Target, an ester cyclase from an unclassified Devosia: MTDELLKQFYLHYIQAANARDFSAIADLISPDVTINGRSYRRDDVVDSLKSIVQAVPDFTWEVEELFVDDDRIAARLRDTGTPGQTWLGLESTGCRVDFTEFASYRIRDSRFAEMWFLMDYQAIARQLGVLP

Starting binder, a 122-residue nanobody (VHH): QVQLVESGGGSVQAGGSLRLSCAASGSISGFNLTGWYRQAPGKQRELVAAIFSGDSTSYADFVKGRFTISRDNAKNTVYLQMNSLKPEDTAVYYCKAYEYRDSMFIDEADYWGQGTQVTVSS

In silico complex, binder last:
């Protein structure tokens, strides 16, 4: 896949996530996928994304930087939303979160085969008022 | 599956002190959040104090410096030192732990203890 096609693949994935198009998201994930070095099923990833938007109905992923090389994607995202229920073990407080996510991926057969995520949990806790 | 067991509750006169313990059946060093909640009759459960994986701590405003949360990783135990107790501190106190592994979306878990009663007499 060319670098431009790989970038459009990723932007389509983010657009599908923001649109809550879980059928489209499922088509972009390999049946067996690794997340942060551990093995999962496609359905596990889709269910995780559903849980995020259930807890944070206005959750939005915004791509701020995007790099591609061969079969690899690296992204820096701005994630925003207001949790309406307990999320990540943190009670909702009515406060909005606005934080940085780093992610990287490997693509195989035009699907995500590896996904890596890092979210700033302490930043989320501070913004929710649980951590000073 | 981690189990949490609270101890150290009881009855005390106003102005007194108690130390609550929360013993975990497994390692606590990997928990993203460990904390104490309380619930008085007819009230909603509320956060009292929390300690995070980086040892940052948080306290509810009503604590006003009277309580201290700490942990001992070697004993897999989290403590709440409660000083200058007031009748309004009367509640069931619960230990909570939250963990995620390599993915915050897939392998997360909340663990709750059964609670320990604290009664503060005026």
């Amino acid at each position: 896949m060319t670098d431009e096609l790989l970038k459009q693949f990723y932007l389509h994935y983010i657009q599908a996530a923001n649109a809550r198009d879980f059928s489209a998201i499922a088509d972009l994930i390999s049946p067996d996928v690794t997340i942060n070095g551990r093995s999962y099923r496609r359905d596990d990833v889709v269910d995780s994304l559903k849980s995020i938007v259930q807890a944070v109905p206005d959750f939005t992923w915004e791509v701020e930087e995007l790099f591609v090389d061969d079969d690899r994607i690296a992204a820096r995202l701005r994630d925003t939303g207001t949790p309406g229920q307990t999320w990540l073990g943190l009670e909702s407080t009515g406060c909005r979160v606005d934080f940085t996510e780093f992610a990287s991926y490997r693509i195989r057969d035009s699907r995500f085969a590896e996904m890596w995520f890092l979210m700033d949990y302490q930043a989320i806790a501070r913004q929710l008022g649980v951590l000073p | 599956q981690v189990q949490l067991v609270e101890s150290g509750g009881g009855s005390v006169q106003a102005g007194g002190s108690l130390r609550l313990s929360c013993a975990a059946s497994g390692s606590i060093s990997g928990f993203n959040l460990t904390g104490w909640y309380r619930q008085a009759p007819g009230k909603q459960r509320e956060l009292v104090a929390a300690i995070f994986s980086g040892d940052s701590t948080s306290y509810a405003d009503f604590v006003k410096g009277r309580f201290t949360i700490s942990r001992d990783n070697a004993k897999n135990t989290v403590y709440l030192q409660m000083n200058s107790l007031k009748p309004e501190d009367t509640a069931v106190y619960y230990c909570k732990a939250y963990e995620y592994r390599d993915s915050m979306f897939i392998d997360e878990a909340d663990y709750w203890g059964q609670g320990t009663q604290v009664t503060v007499s005026s």

The site spanned helices, strands and loops of the target. The binder's CDR1 and CDR3 met target Tyr121, CDR2 lay against Val130 and Leu131, and framework Tyr37 hydrogen-bonded to target Glu91. CDR3 also covered target Leu88 and Gly89 and reached a surface formed by Asn36, Arg38, Tyr40, Met119 and the helix bearing Asp44 and Ser48.

All structures and binding outcomes described here came from computational prediction, not from measurement. Residues are numbered sequentially along each chain, not by an antibody scheme, and every substitution is in the binder.

## Step 1: CDR3

The pair p.Tyr100Trp/p.Asp102Glu was predicted to weaken binding greatly relative to the starting design. Binder Tyr100 had rested against target Tyr121, and Asp102 against target Asn36. Both replacements kept their chemical class but were larger. The variant could not be placed reliably, so crowding remained only a possible cause.

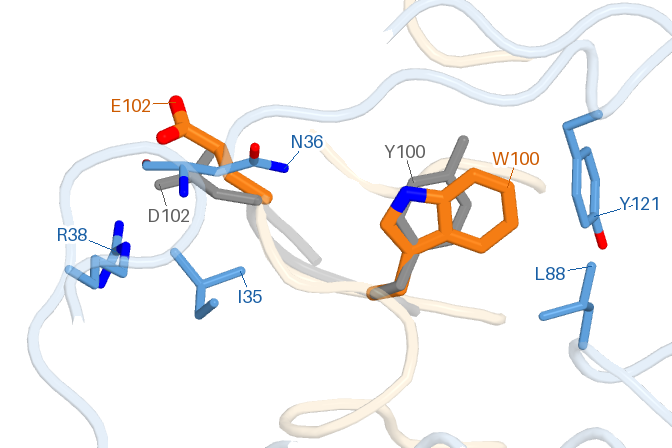
Close-up of p.Tyr100Trp/p.Asp102Glu, with old side chains in gray, new ones in orange and target residues, including Asn36, Arg38 and Tyr121, in blue. Throughout, dashed lines are the polar contacts of just the one model drawn; only those that persist from model to model count as bonds in the text.

## Step 2: CDR1 and CDR3

With p.Leu33Ile/p.Tyr100Val, the nanobody was predicted to bind far more weakly. Binder Leu33 had only grazed target Gly89, Leu90 and Tyr121. A short, branched valine might not reach target Tyr121 as Tyr100 had, but no dependable pose emerged to check this.

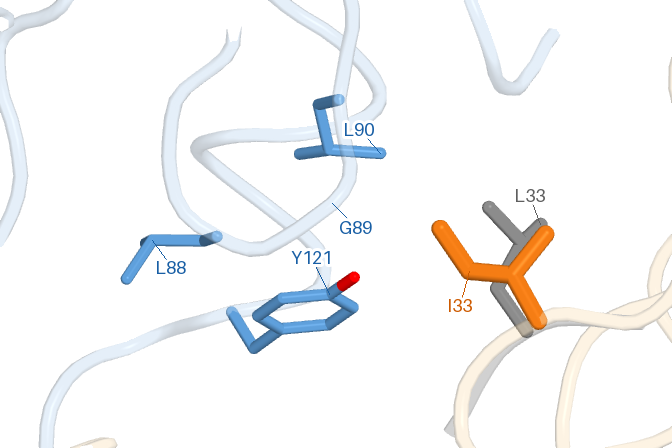
The p.Leu33Ile substitution beside target Leu88, Gly89, Leu90 and Tyr121.

## Step 3: All three CDRs

The set p.Leu33Ile/p.Ser58Thr/p.Asp107Glu was expected to hurt binding severely. Binder Ser58 had hydrogen-bonded to the backbone of target Val130, while Asp107 had formed a salt bridge with target Arg38 and a hydrogen bond with Tyr40. Such bonds are sensitive to geometry, but the variant's placement was too uncertain to show their fate.

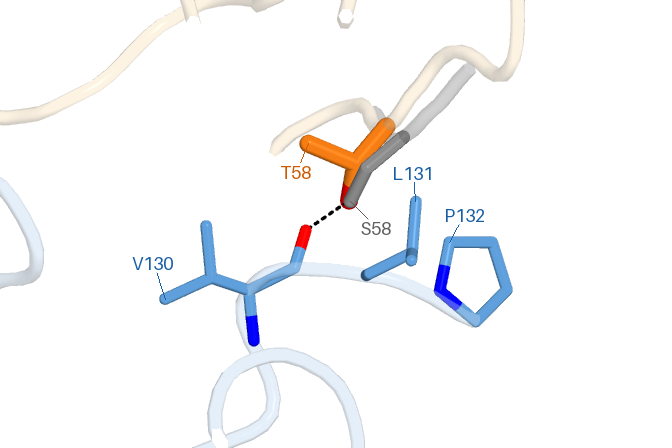
The p.Ser58Thr substitution beside target Val130, Leu131 and Pro132.

## Step 4: CDR3

Introducing p.Tyr100Arg/p.Ser103Tyr/p.Ile106Tyr was predicted to impair binding greatly. Binder Ile106 had nestled among target Tyr40, Asp44, Val45 and Ser48, and Ser103 had skimmed target Asn36. The tyrosines added bulk, and arginine brought charge to a position facing target Tyr121. Without a credible complex, these effects could not be separated.

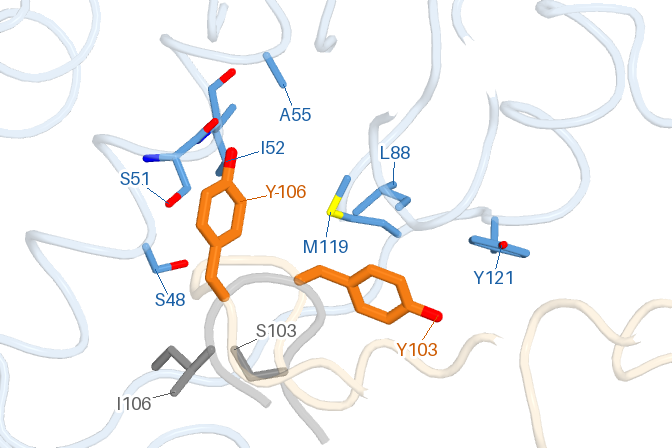
The p.Ser103Tyr/p.Ile106Tyr substitutions, overlaid on the earlier design's pose, with target Ser48, Ile52 and Met119.

## Step 5: CDR2 and CDR3

Much weaker binding was predicted for p.Phe52Trp/p.Asp107Asn, so the starting design remained the best design so far. Binder Phe52 had fitted against target Tyr121, Ala125 and Leu131. Tryptophan needed more room, and asparagine removed the charge paired with target Arg38. Either might have mattered, but the binding mode was unresolved.

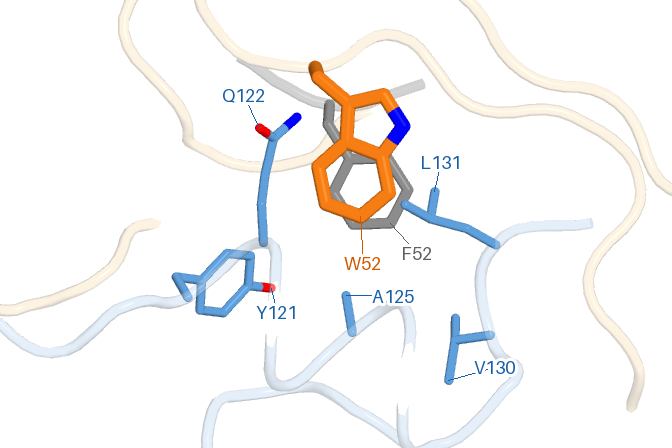
The p.Phe52Trp substitution among target Tyr121, Ala125 and Leu131.

## Step 6: CDR2

The pair p.Ser56Asp/p.Ser58Gly was predicted to strengthen binding and was carried forward. Binder Asp56 kept the serine's contact with target Leu131 and added a salt bridge to Arg126. Gly58 gave up the hydrogen bond to target Val130 and now only brushed that loop. The new charge pair plausibly outweighed the loss, although neither substitution was tested alone.

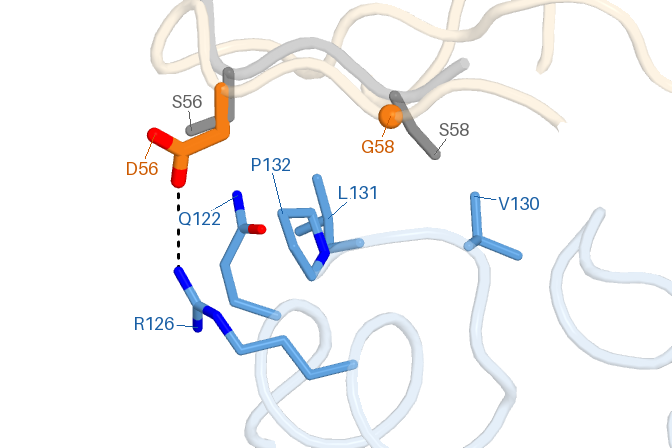
The p.Ser56Asp/p.Ser58Gly substitutions with target Arg126, Val130 and Leu131.

## Step 7: CDR3

The variant p.Tyr100Met/p.Ser103Gly/p.Met104Thr was predicted to bind far more tightly and became the best design so far. Binder Met100 still lay against target Tyr121, and Gly103 made only glancing contacts. Thr104 exchanged methionine's packing against target Phe117 for light contact with Ile35, Asn36 and Tyr40.

Neighbouring binder residues shifted too: Phe105 left target Leu88 for Ser48 and Ile52, and Arg101 stopped pressing against target Arg38. The loop may have settled into better hydrophobic packing with less repulsion between arginines, but no single substitution could be credited.

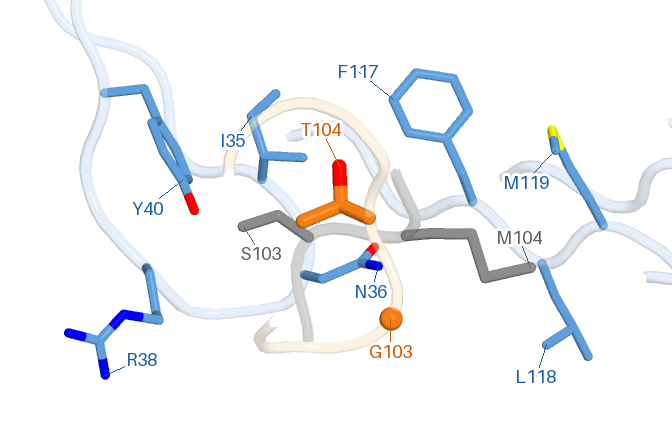
The p.Ser103Gly/p.Met104Thr substitutions near target Ile35, Asn36, Tyr40 and Phe117.

## Step 8: CDR1 and CDR3

Predicted binding was essentially unchanged by p.Leu33Ile/p.Asp102Asn/p.Phe105Trp, which was not kept. Binder Asn102 traded a salt bridge with target Arg38 for hydrogen bonds to Tyr40 and the Ile35 backbone. Trp105 retained phenylalanine's contacts and also reached target Glu101 and Phe117. On the binder, Ile33 stayed peripheral and Leu47 lost its contact with target Val130. The gains and losses may have cancelled.

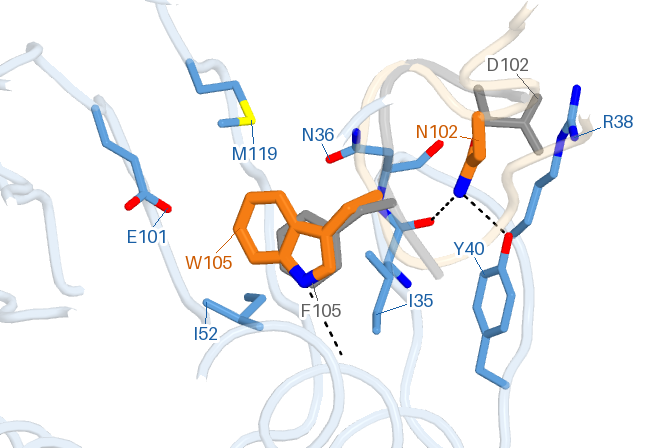
The p.Asp102Asn/p.Phe105Trp substitutions with target Arg38, Tyr40, Ile52 and Met119.

## Step 9: CDR2 and CDR3

Combining p.Gly54Asn/p.Asp102Asn was predicted to improve binding, and both substitutions were retained. Binder Asn54 lightly touched target Gln122, where glycine had made no steady contact. Asn102 again lost the salt bridge to target Arg38, kept its backbone hydrogen bond to Asn36, and bonded to Tyr40 and the Ile35 backbone. An amide can both donate and accept hydrogen bonds, which may suit this polar patch. Its share of the gain was uncertain, since it had also appeared in the neutral step 8.

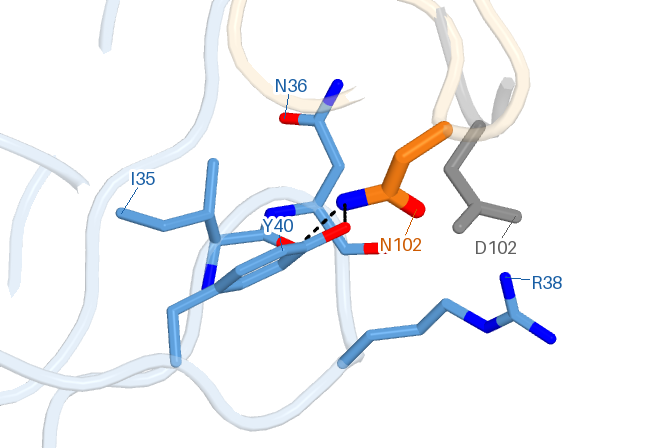
The p.Asp102Asn substitution beside target Ile35, Asn36, Arg38 and Tyr40.

## Step 10: CDR2 and CDR3

The set p.Asp56Ile/p.Tyr98Phe/p.Glu99Lys was predicted to weaken binding. Binder Ile56 still contacted target Leu131 but could not pair with Arg126. Phe98 preserved the packing against target Leu88, Gly89 and Tyr121, and position 99 had no steady contact before or after. The lost salt bridge was the most visible explanation, though it was not isolated.

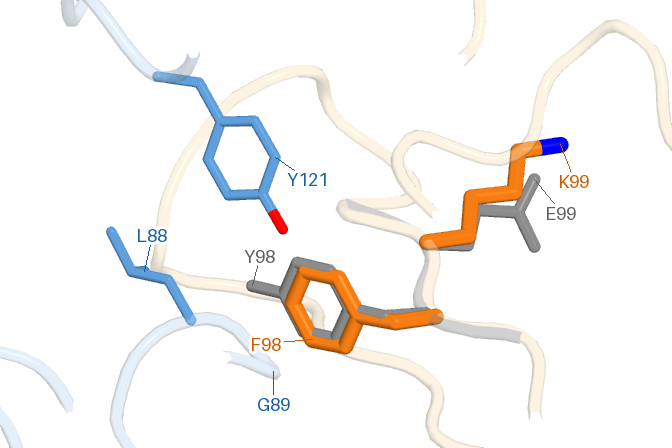
The p.Tyr98Phe/p.Glu99Lys substitutions with target Leu88, Gly89 and Tyr121.

## Step 11: CDR2 and CDR3

With p.Gly58Asp/p.Glu108Arg, the design was predicted to bind far more weakly. Binder Gly58 had skirted target Val130, Leu131 and Pro132, and Glu108 had just reached target Leu88. These slight contacts did not explain so large an effect, and the variant had no trustworthy pose.

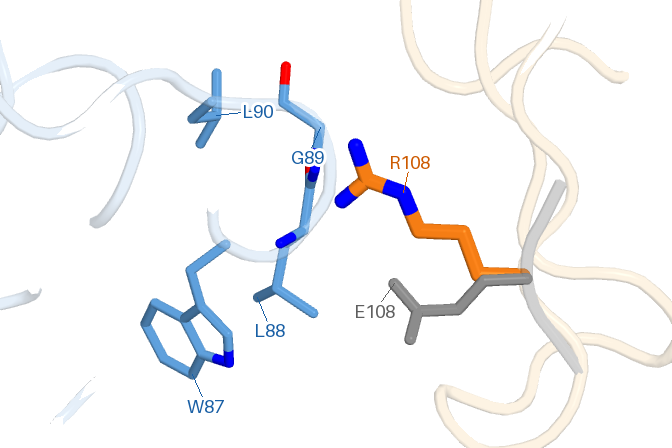
The p.Glu108Arg substitution, overlaid on the earlier design's pose, near target Trp87, Leu88, Gly89 and Leu90.

## Step 12: CDR3

The pair p.Thr104Ile/p.Ile106Arg was expected to hurt binding greatly. In the best design so far, Thr104 rested on target Phe117, and Ile106 sat among target Ile35, Tyr40, Asp44, Val45 and Ser48. Arg106 instead formed salt bridges with target Asp44 and Asp47, while Ile104 merely grazed target Ser48. Binder Phe105 lost target Ile52 and Met119, although Met100 gained target Leu88. The new charge pairs apparently could not replace the hydrophobic packing.

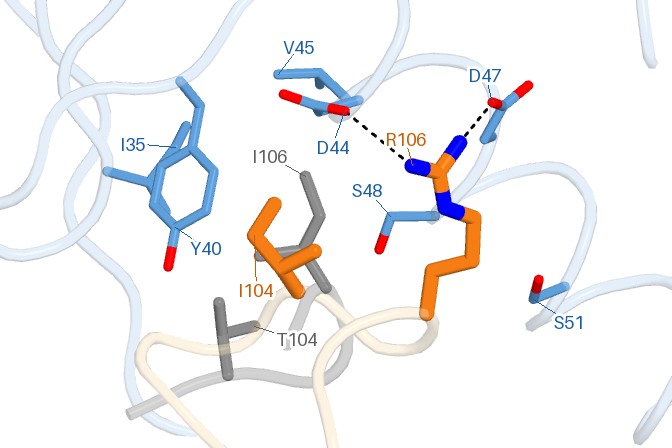
The p.Thr104Ile/p.Ile106Arg substitutions, with the old binder overlaid on the new pose, near target Tyr40, Asp44, Asp47 and Ser48.

## Step 13: CDR3

Introducing p.Tyr98Ser/p.Asn102His/p.Asp110Gly was predicted to impair binding severely. Serine removed the ring that had covered target Leu88, Gly89 and Tyr121, and histidine replaced the amide bonded to target Ile35 and Tyr40. Binder Asp110 had scarcely met target Gly89. Loss of the ring or the amide was a plausible cause, but no reliable complex was obtained.

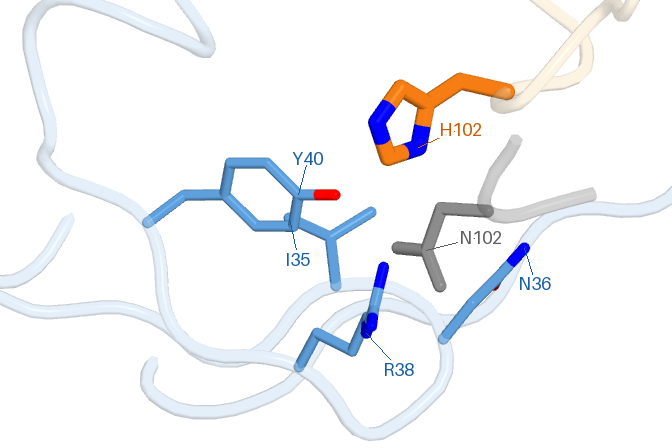
The p.Asn102His substitution, overlaid on the earlier design's pose, with target Ile35, Asn36, Arg38 and Tyr40.

## Step 14: CDR2 and CDR3

Far weaker binding was predicted for p.Asn54His/p.Tyr98Leu. Binder His54 gained a hydrogen bond to target Gln122, and Asp107 a salt bridge to target Arg38. Leu98, however, hardly reached target Leu88, Gly89 and Tyr121, suggesting that a broad aromatic ring there mattered more than the added polar contacts.

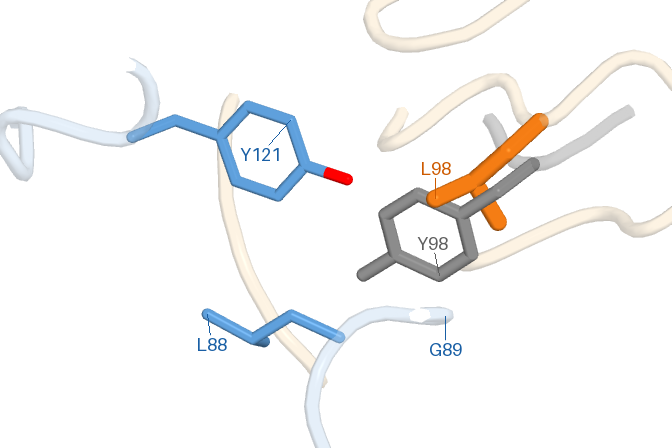
The p.Tyr98Leu substitution beside target Leu88, Gly89 and Tyr121.

## Step 15: CDR2 and CDR3

The set p.Phe52Leu/p.Ile106Thr/p.Asp110Asn was predicted to leave binding about the same and was not adopted. Binder Leu52 kept target Tyr121 and Leu131 and gained Gln122, but lost Leu90, Ala125 and Val130. Thr106 gave up target Tyr40 and Val45 while hydrogen-bonding to Ser48, and Asn110 remained marginal. Binder Leu33 now leaned on target Tyr121, and Asp107 bonded to target Tyr40, perhaps compensating for the smaller side chains.

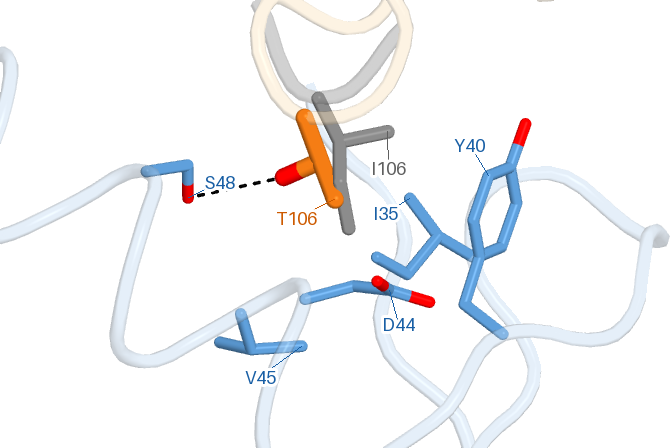
The p.Ile106Thr substitution among target Ile35, Tyr40, Asp44, Val45 and Ser48.

## Step 16: CDR2 and CDR3

The reversions p.Asp56Ser/p.Gly58Ser/p.Gly103Ser were predicted to weaken binding. Binder Ser58 regained its hydrogen bond to target Val130, the Ser103 backbone bonded to target Asn36, and Asp107 to target Tyr40. However, the salt bridge to target Arg126 disappeared, and binder Ile106 lost its packing against Tyr40. As in step 10, the result was consistent with a useful negative charge at position 56.

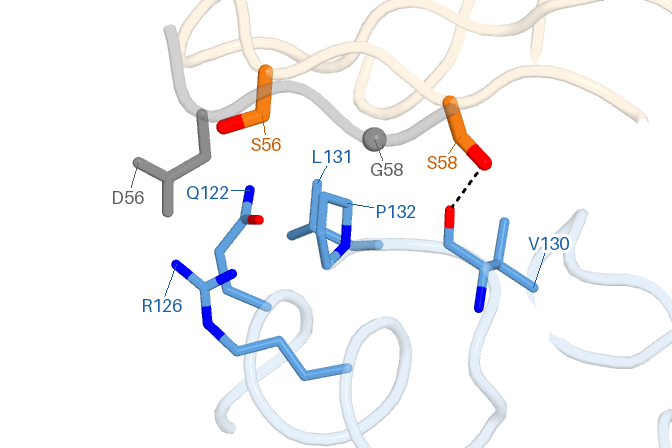
The p.Asp56Ser/p.Gly58Ser substitutions with target Arg126, Val130 and Leu131.

## Step 17: CDR2 and CDR3

The variant p.Tyr59Arg/p.Asn102Lys/p.Phe105Tyr was predicted to bind more weakly. Binder position 59 still only brushed target Val130, and Tyr105 kept phenylalanine's contacts. Lys102 lost the hydrogen bonds to target Ile35 and Tyr40 and placed a positive charge beside Arg38. This may have outweighed a new salt bridge from binder Asp107 to that arginine.

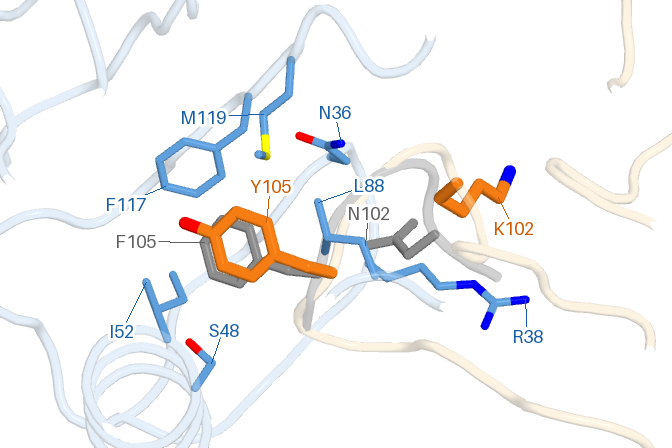
The p.Asn102Lys/p.Phe105Tyr substitutions with target Asn36, Arg38, Ile52 and Met119.

## Overall design and target preferences

The best design overall came from step 9: QVQLVESGGGSVQAGGSLRLSCAASGSISGFNLTGWYRQAPGKQRELVAAIFSNDDTGYADFVKGRFTISRDNAKNTVYLQMNSLKPEDTAVYYCKAYEMRNGTFIDEADYWGQGTQVTVSS

It carried p.Gly54Asn/p.Ser56Asp/p.Ser58Gly/p.Tyr100Met/p.Asp102Asn/p.Ser103Gly/p.Met104Thr and was predicted to bind far more tightly than the starting nanobody, through a confidently modelled interface.

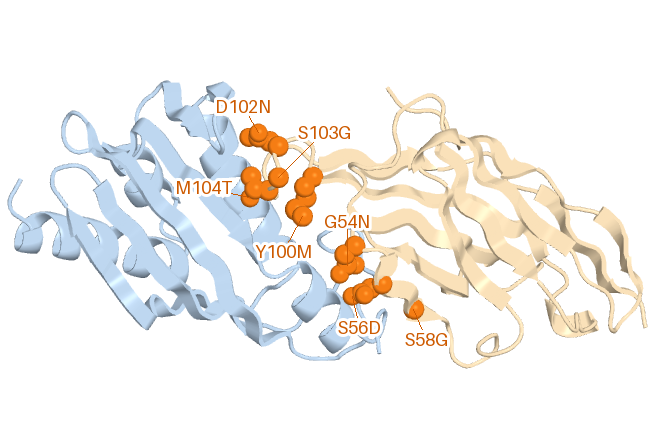
The whole final complex, with the target in pale blue, the binder in pale orange and side chains that differ from the start as orange spheres.

The predictions favored a largely hydrophobic interface. Binder Phe52, an aromatic ring at position 98 and Met100 gathered around target Tyr121. Phe105 lay against target Ile52 and Met119, and Ile106 against target Ile35, Tyr40 and Val45, with small residues preceding them at 103 and 104. Leu52, Trp105 and Thr106 were tolerated in the combinations tried.

Around this packing, the predictions favored an acidic residue at binder position 56, facing target Arg126, and a neutral amide at 102, facing target Ile35 and Tyr40. Binder Tyr37 and Lys96 engaged target Glu91 but were never varied.

They disfavored designs that removed the ring at 98, dropped the charge at 56, or placed lysine or histidine at 102 or arginine or tyrosine at 106. Because substitutions always came in groups, these preferences remained inferences, but extra salt bridges did not rescue predicted binding when packing at positions 98, 105 and 106 was lost.